# Substitutions in a minibinder against a YbjN domain-containing protein

The target is a YbjN domain-containing protein from Bifidobacteriaceae.

Target sequence: MSFEDYSVAIERRKATAMEICGIFDEDEVGRVEPVSYIQQMNGHMMITIWMFGNKKIYSAMFELQPDRAGDATPPGRTFFDVYRFKNIVDIRVDDFGCVISMRTGKKLELKSNTYEGSESFLNSAHGLVSLWDEYDD

Starting binder: SSNIKFEVGGKKYNHKEMLKLIKSYDADQLTELQGIFSSVTKQYVELFKEGKLSKKENALMWEVIDDLQLQVVKQFRKLNGKDGLIKFLNSP

Modelled complex:
Amino acid sequence: MSFEDYSVAIERRKATAMEICGIFDEDEVGRVEPVSYIQQMNGHMMITIWMFGNKKIYSAMFELQPDRAGDATPPGRTFFDVYRFKNIVDIRVDDFGCVISMRTGKKLELKSNTYEGSESFLNSAHGLVSLWDEYDD
Amino acid sequence: SSNIKFEVGGKKYNHKEMLKLIKSYDADQLTELQGIFSSVTKQYVELFKEGKLSKKENALMWEVIDDLQLQVVKQFRKLNGKDGLIKFLNSP
């Protein structure tokens, strides 16, 4: 799937997601670049953006509109989830992805095939581990 | 700077006026704005498909809508806190 027709929309949604994250929690000024996943669902293009703060992980999902006007769709739903570092029991990173194990038994599986690319993903995943290691709670 | 107008309560507001209006709104009023934003975006999408809206005008519409929606998020966070904002963001 080519995302070139969505490049402006993708960057706009990432910027919006980071701004919402900052509005949600002003103390969460992350230095780790977000990672994004794009999926087609029932004829809609969806982006899920993972953002890594100092004490929390955020996940936001938005509908995308194409850069070209003819296939534009109205703004879709926003889904916003928060995962606190205090509830993370383990983070494992390899070349294929990152698995975050929660105290509840839930696992957040982030694959390295992101919009930003696998090298950027690995930098972000290692950055998350560093933030988590610095977390004192 | 765009010509886009929003009709709220029988009165029309531009982008700057809408930002001021949002800052004065309570949570119920903010929730009602989502329907207005959806209606305006649907109209512009149809105009664009019909060739009655330029690429530049369409891009400006999305910039205005995104900016207004962000201001709604800011106001909602101020009024109802983090938990209220999560509920608002996750509502249909």
């Amino acid at each position: 799937m080519s995302f070139e027709d969505y490049s402006v929309a993708i960057e706009r949604r990432k910027a919006t997601a980071m701004e919402i994250c900052g509005i949600f929690d002003e103390d969460e000024v992350g230095r780790v670049e977000p990672v994004s996943y794009i999926q087609q669902m029932n004829g809609h293009m969806m982006i899920t953006i993972w953002m890594f703060g100092n004490k929390k992980i955020y996940s936001a999902m938005f509908e995308l509109q194409p850069d070209r006007a003819g296939d534009a769709t109205p703004p879709g739903r926003t889904f916003f989830d928060v995962y606190r570092f205090k509830n993370i029991v383990d983070i494992r990173v390899d070349d294929f992805g990152c698995v975050i194990s929660m105290r509840t038994g839930k696992k957040l599986e982030l694959k390295s095939n992101t919009y930003e690319g696998s090298e950027s993903f690995l930098n972000s995943a290692h950055g998350l581990v560093s933030l988590w290691d610095e977390y004192d709670d | 700077s765009s010509n886009i107008k929003f009709e709220v309560g029988g009165k029309k507001y531009n982008h700057k006026e809408m930002l001021k209006l949002i800052k004065s709104y309570d949570a119920d009023q903010l929730t009602e704005l989502q329907g207005i934003f959806s209606s305006v975006t649907k109209q512009y999408v149809e105009l664009f498909k019909e060739g009655k809206l330029s690429k530049k005008e369409n891009a400006l519409m999305w910039e205005v809508i995104d900016d207004l929606q962000l201001q709604v998020v800011k106001q909602f966070r101020k009024l109802n806190g983090k938990d209220g904002l999560i509920k608002f963001l996750n509502s249909p």

All structures and outcomes here are computed predictions, and none has been tested experimentally.

## K74->R + R77->A

In binder helix 3, K74 and R77 both lie against target I23, and R77 hydrogen-bonds to the backbone of target F24. Is this pair of substitutions expected to strengthen, weaken or preserve binding?

Prediction: Weaken it greatly.

The variant cannot be placed reliably on the target. Alanine's side chain cannot make arginine's hydrogen bond, a plausible cause, though K74->R may contribute.

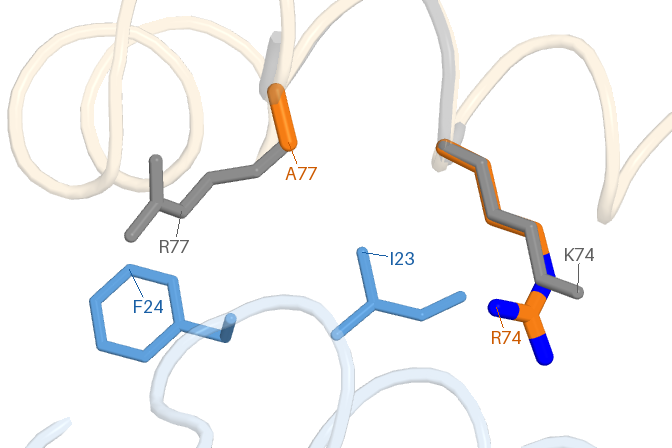
K74->R + R77->A overlaid on the earlier pose, with old side chains gray, new ones orange and target I23 and F24 blue. These views use one predicted model apiece and draw its polar contacts as dashes; the text follows the consensus of the predictions, so the two can differ.

## E63->D + I86->V + N90->Q

Binder E63 has no consistent partner, I86 touches target F24, and N90 hydrogen-bonds to the backbone of target F80. Do these substitutions strengthen predicted binding?

Prediction: No, binding gets weaker.

The pose becomes uncertain. Valine may cover F24 less well, or the longer glutamine may misplace the hydrogen bond.

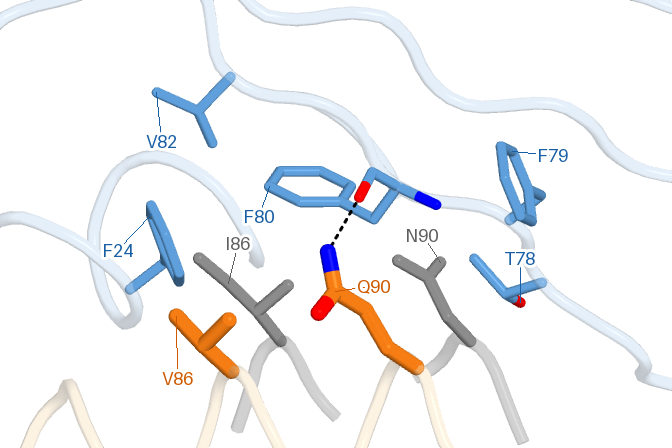
N90->Q and I86->V near target F24, F80 and V82.

## L89->V

L89, in binder helix 4, rests on target F80. Is valine a predicted upgrade over the starting design?

Prediction: No, it's a large downgrade.

No dependable pose emerges. Valine is shorter and less suited to helices, so it may miss the ring or unsettle helix 4.

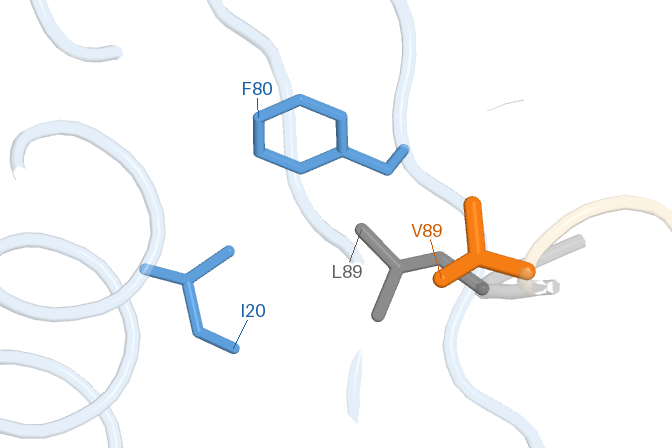
L89->V overlaid on the earlier pose, with target I20 and F80.

## T41->S

T41, in binder helix 2, only grazes target P74. Is serine expected to strengthen, weaken or preserve binding?

Prediction: Strengthen it greatly, making this the best design so far.

S41 brushes target P74 and P75. Elsewhere, binder V45 now meets P74, and binder W62 hydrogen-bonds to the backbone of target A72. Removing a methyl group may let this target loop settle closer.

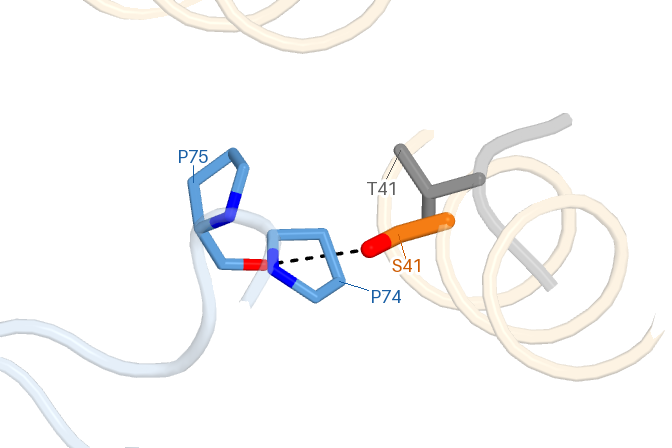
T41->S beside target P74 and P75.

## E63->A + K74->Y + N90->T

Binder E63 now skims target R12, while K74 touches target I23 and N90 bonds to target F80's backbone. Do these substitutions strengthen predicted binding?

Prediction: No, binding gets much weaker.

The binder has no reliable placement. Threonine may be too short for the backbone bond, but any of the substitutions could be responsible.

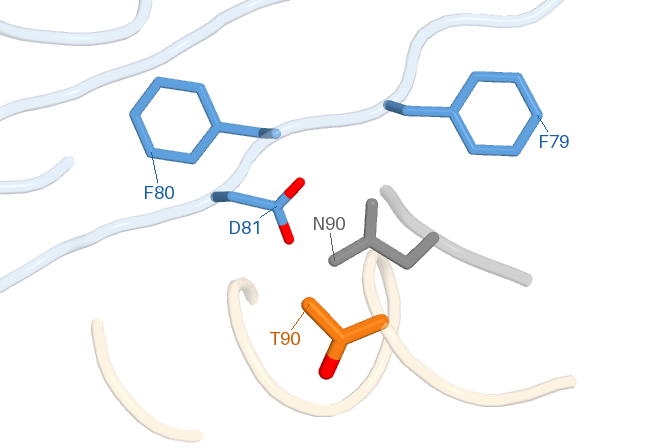
N90->T overlaid on the earlier pose, with target F79, F80 and D81.

## V45->A + E46->K + M61->F

Binder V45 sits against target P74, while E46 and M61 make no lasting target contact. Is this combination a predicted upgrade?

Prediction: No, it's a sideways move, and it is not kept.

A45 still reaches P74, and K46 and F61 find no steady partner, which may explain why little changes.

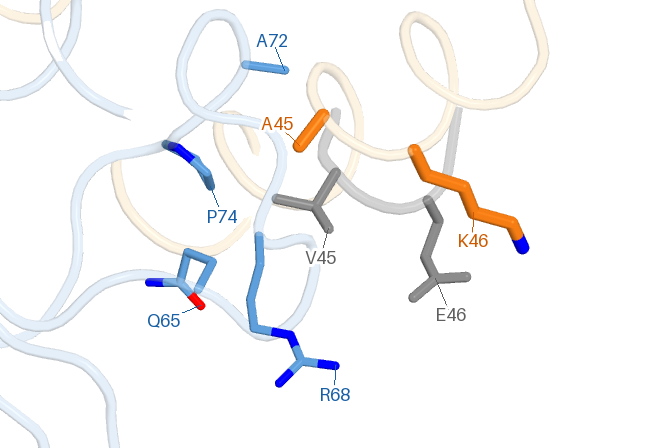
V45->A and E46->K near target Q65, R68, A72 and P74.

## W62->Y + N90->K

Binder W62 bonds to target A72's backbone and lies along T73, P74 and P75. Binder N90 bonds to target F80's backbone. Are these substitutions expected to strengthen, weaken or preserve binding?

Prediction: Weaken it sharply.

No trustworthy pose results. Altering both hydrogen-bonding side chains may loosen separate parts of the interface at once.

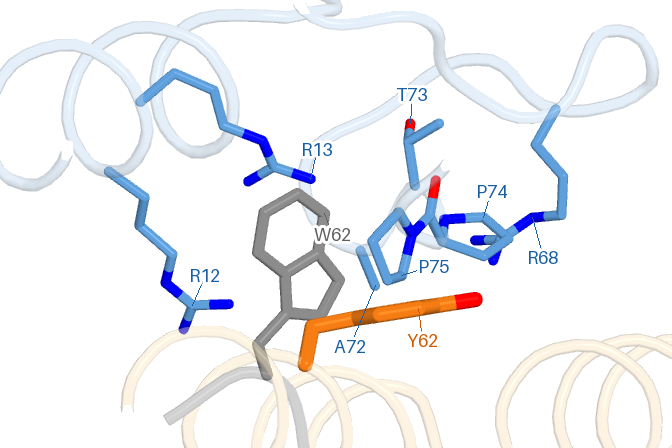
W62->Y with target A72, T73, P74 and P75.

## F48->E

F48, in binder helix 2, leans on target A72. Does glutamate strengthen predicted binding?

Prediction: No, binding gets far weaker.

The docking becomes uncertain, probably because a charged group that prefers water replaces a ring suited to alanine's nonpolar surface.

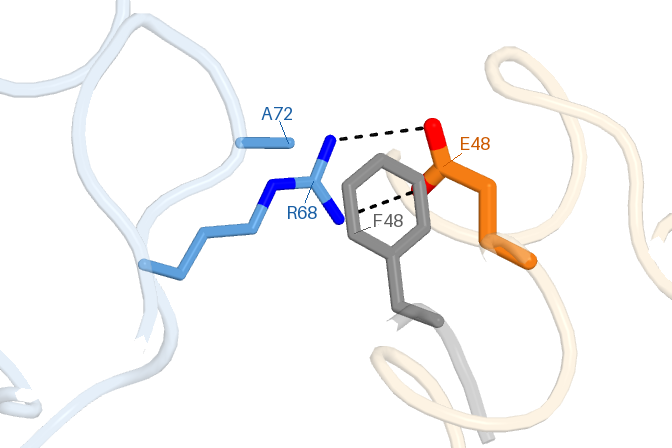
F48->E near target R68 and A72.

## K49->H + W62->Y + I86->L

Binder K49 forms a salt bridge with target D67, W62 holds the target's A72 to P75 stretch, and I86 touches target F24. Is this set a predicted upgrade?

Prediction: No, it's a downgrade.

H49 touches D67 without the salt bridge, Y62 covers the loop without the hydrogen bond, and L86 meets target F80 instead of F24. The lost polar interactions are plausible causes, though neither is isolated.

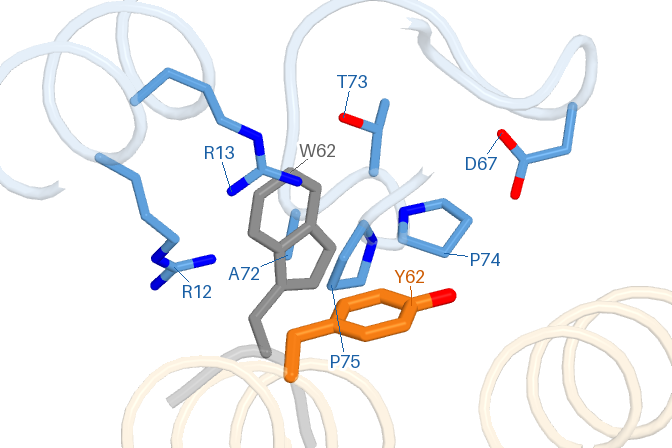
W62->Y with target D67, A72, T73, P74 and P75.

## N58->L

N58, in binder helix 3, makes glancing contact with target A72. Is leucine expected to strengthen, weaken or preserve binding?

Prediction: Weaken it greatly.

L58 has no steady partner. The binder also loses V45's contact with target P74, W62's bond to target A72 and D66's salt bridge with target R13, suggesting a disturbance that spreads across the interface.

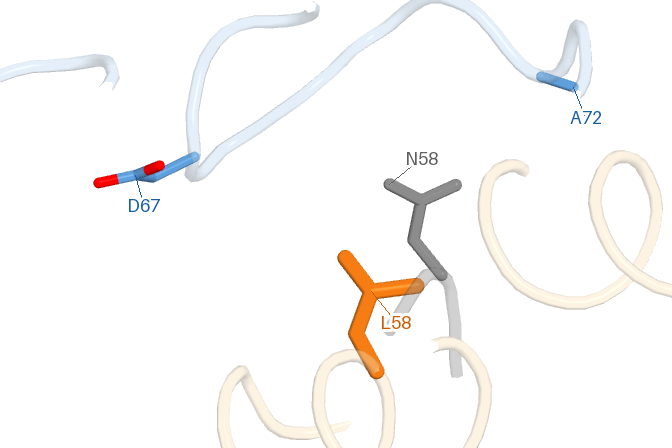
N58->L near target D67 and A72.

## V73->W + K82->F + I86->L

Binder V73 touches target I23, while K82 and I86 touch target F24. K82 also pairs with target D25 but sits near the target's like-charged K56. Do these substitutions strengthen predicted binding?

Prediction: No, binding stays about the same, and they are not kept.

The pose shifts. W73 meets target T16 and I20, F82 meets target F24, K56 and V82, and L86 meets target F24, F80 and V82. Binder L89 gains target I20 and F24. Losses may offset this packing: binder V45 leaves target P74, D66 loses its bridge to target R13, and R77 its bond to target I23's backbone.

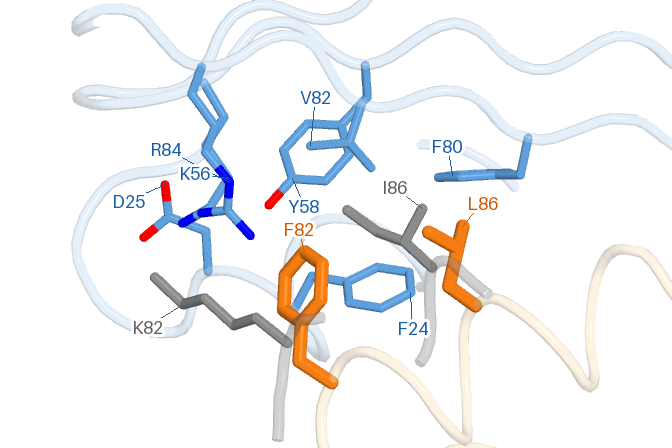
K82->F and I86->L among target F24, D25, K56, F80 and V82.

## S24->T + N58->L + I86->L

S24, in binder helix 1, has no steady target contact. Binder N58 grazes target A72, and I86 touches target F24. Is this combination a predicted upgrade?

Prediction: Yes, it's an upgrade, and all three join S41 in the best design so far.

L86 spans target F24 and F80, L58 brushes target A69, and binder T24 remains unengaged. Reaching both rings may explain the gain. N58->L is harmful alone, so its effect appears to depend on the accompanying substitutions.

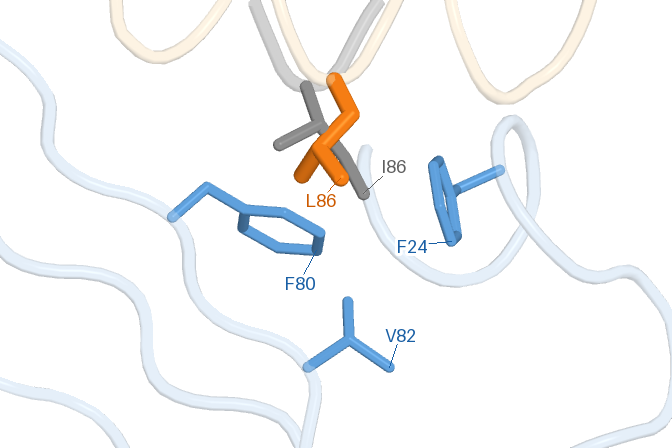
I86->L with target F24, F80 and V82.

## Q34->W

Q34, in binder helix 2, lightly touches target P75. Is tryptophan expected to strengthen, weaken or preserve binding?

Prediction: Weaken it severely.

W34 makes no consistent target contact. Losing so light a touch does not explain so large a drop.

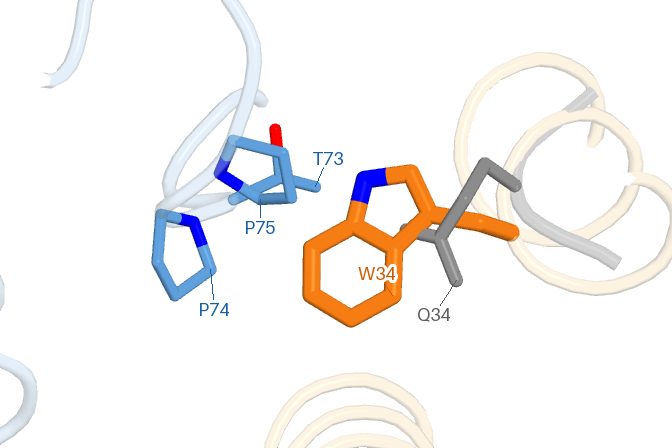
Q34->W near target T73, P74 and P75, with the old binder overlaid on the new pose.

## L85->Q

L85, in binder helix 4, presses against target F24. Does glutamine strengthen predicted binding?

Prediction: No, binding gets much weaker.

The variant finds no convincing pose. A polar amide is probably a poor replacement for leucine against this aromatic ring.

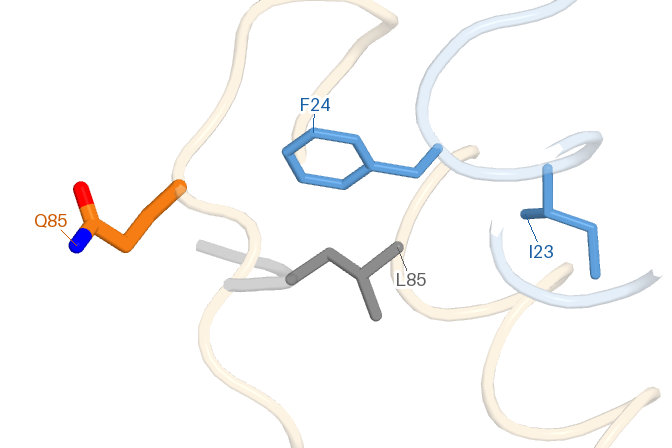
L85->Q overlaid on the earlier pose, with target I23 and F24.

## L86->I

Binder L86 contacts target F24 and F80. Is returning to isoleucine a predicted upgrade?

Prediction: No, it's a downgrade.

I86 keeps F24 but loses F80, and the pose shifts. This isolates a benefit of leucine in this design, likely because branching farther from the backbone lets it reach both rings.

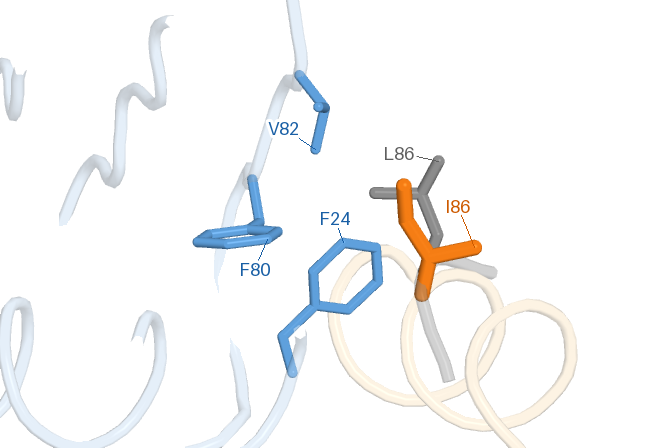
L86->I with target F24, F80 and V82.

## W62->V + F76->M

In binder helix 3, W62 now touches target A9, D71, A72 and P74 without its earlier hydrogen bond. Binder F76 has no steady target contact. Are these substitutions expected to strengthen, weaken or preserve binding?

Prediction: Strengthen it, and both are kept.

V62 touches only P74, and M76 remains unengaged. The contacts do not explain the gain, and neither substitution can claim it alone.

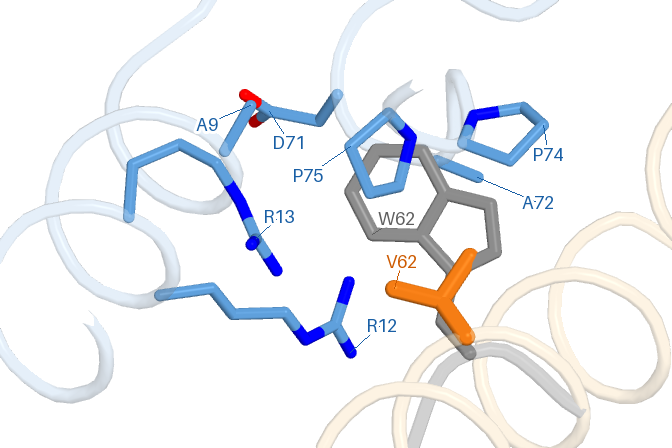
W62->V near target A9, D71, A72 and P74.

## What this target wants from a binder

The best design overall carries S24->T + T41->S + N58->L + W62->V + F76->M + I86->L. It has a confidently modelled interface and is predicted to bind far better than the starting design.

Final binder: SSNIKFEVGGKKYNHKEMLKLIKTYDADQLTELQGIFSSVSKQYVELFKEGKLSKKELALMVEVIDDLQLQVVKQMRKLNGKDGLLKFLNSP

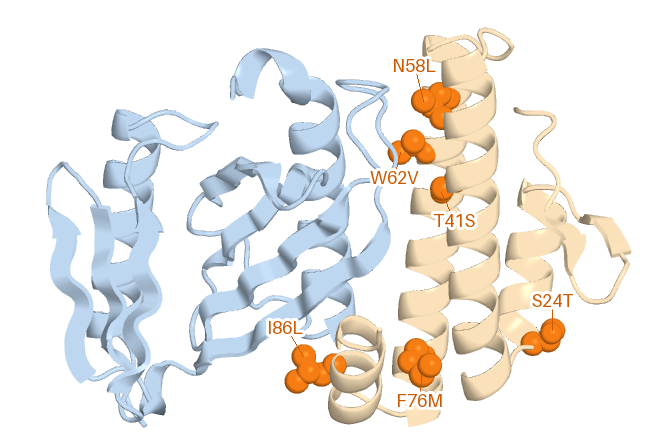
The final complex, with the target pale blue, the binder pale orange and substituted side chains as orange spheres.

The predictions favor leucines at binder positions 85, 86 and 89, covering target F24 and F80. Along helix 3, binder L70, V73 and K74 cover target E19, I20 and I23.

Polar contacts surround this patch. Binder R77 hydrogen-bonds to the target backbone at I23 and F24, and binder N90 does so at F80. Binder E63, D66 and K82 form salt bridges with target R12, R13 and D25, respectively. Variants replacing E63, K74, R77 or N90 all fare worse, though always alongside other substitutions.

At the target's A69 to P75 loop, the predictions favor a small serine at binder position 41 and nonpolar contacts from binder V45, F48, L58, M61 and V62. Positions 45 and 61 appear tolerant of change.

The predictions argue against glutamate at binder position 48, glutamine at 85, tryptophan at 34, and the beta-branched isoleucine at 86 or valine at 89. Extra aromatic bulk at 73 and 82 shows no net predicted benefit in the combination tried.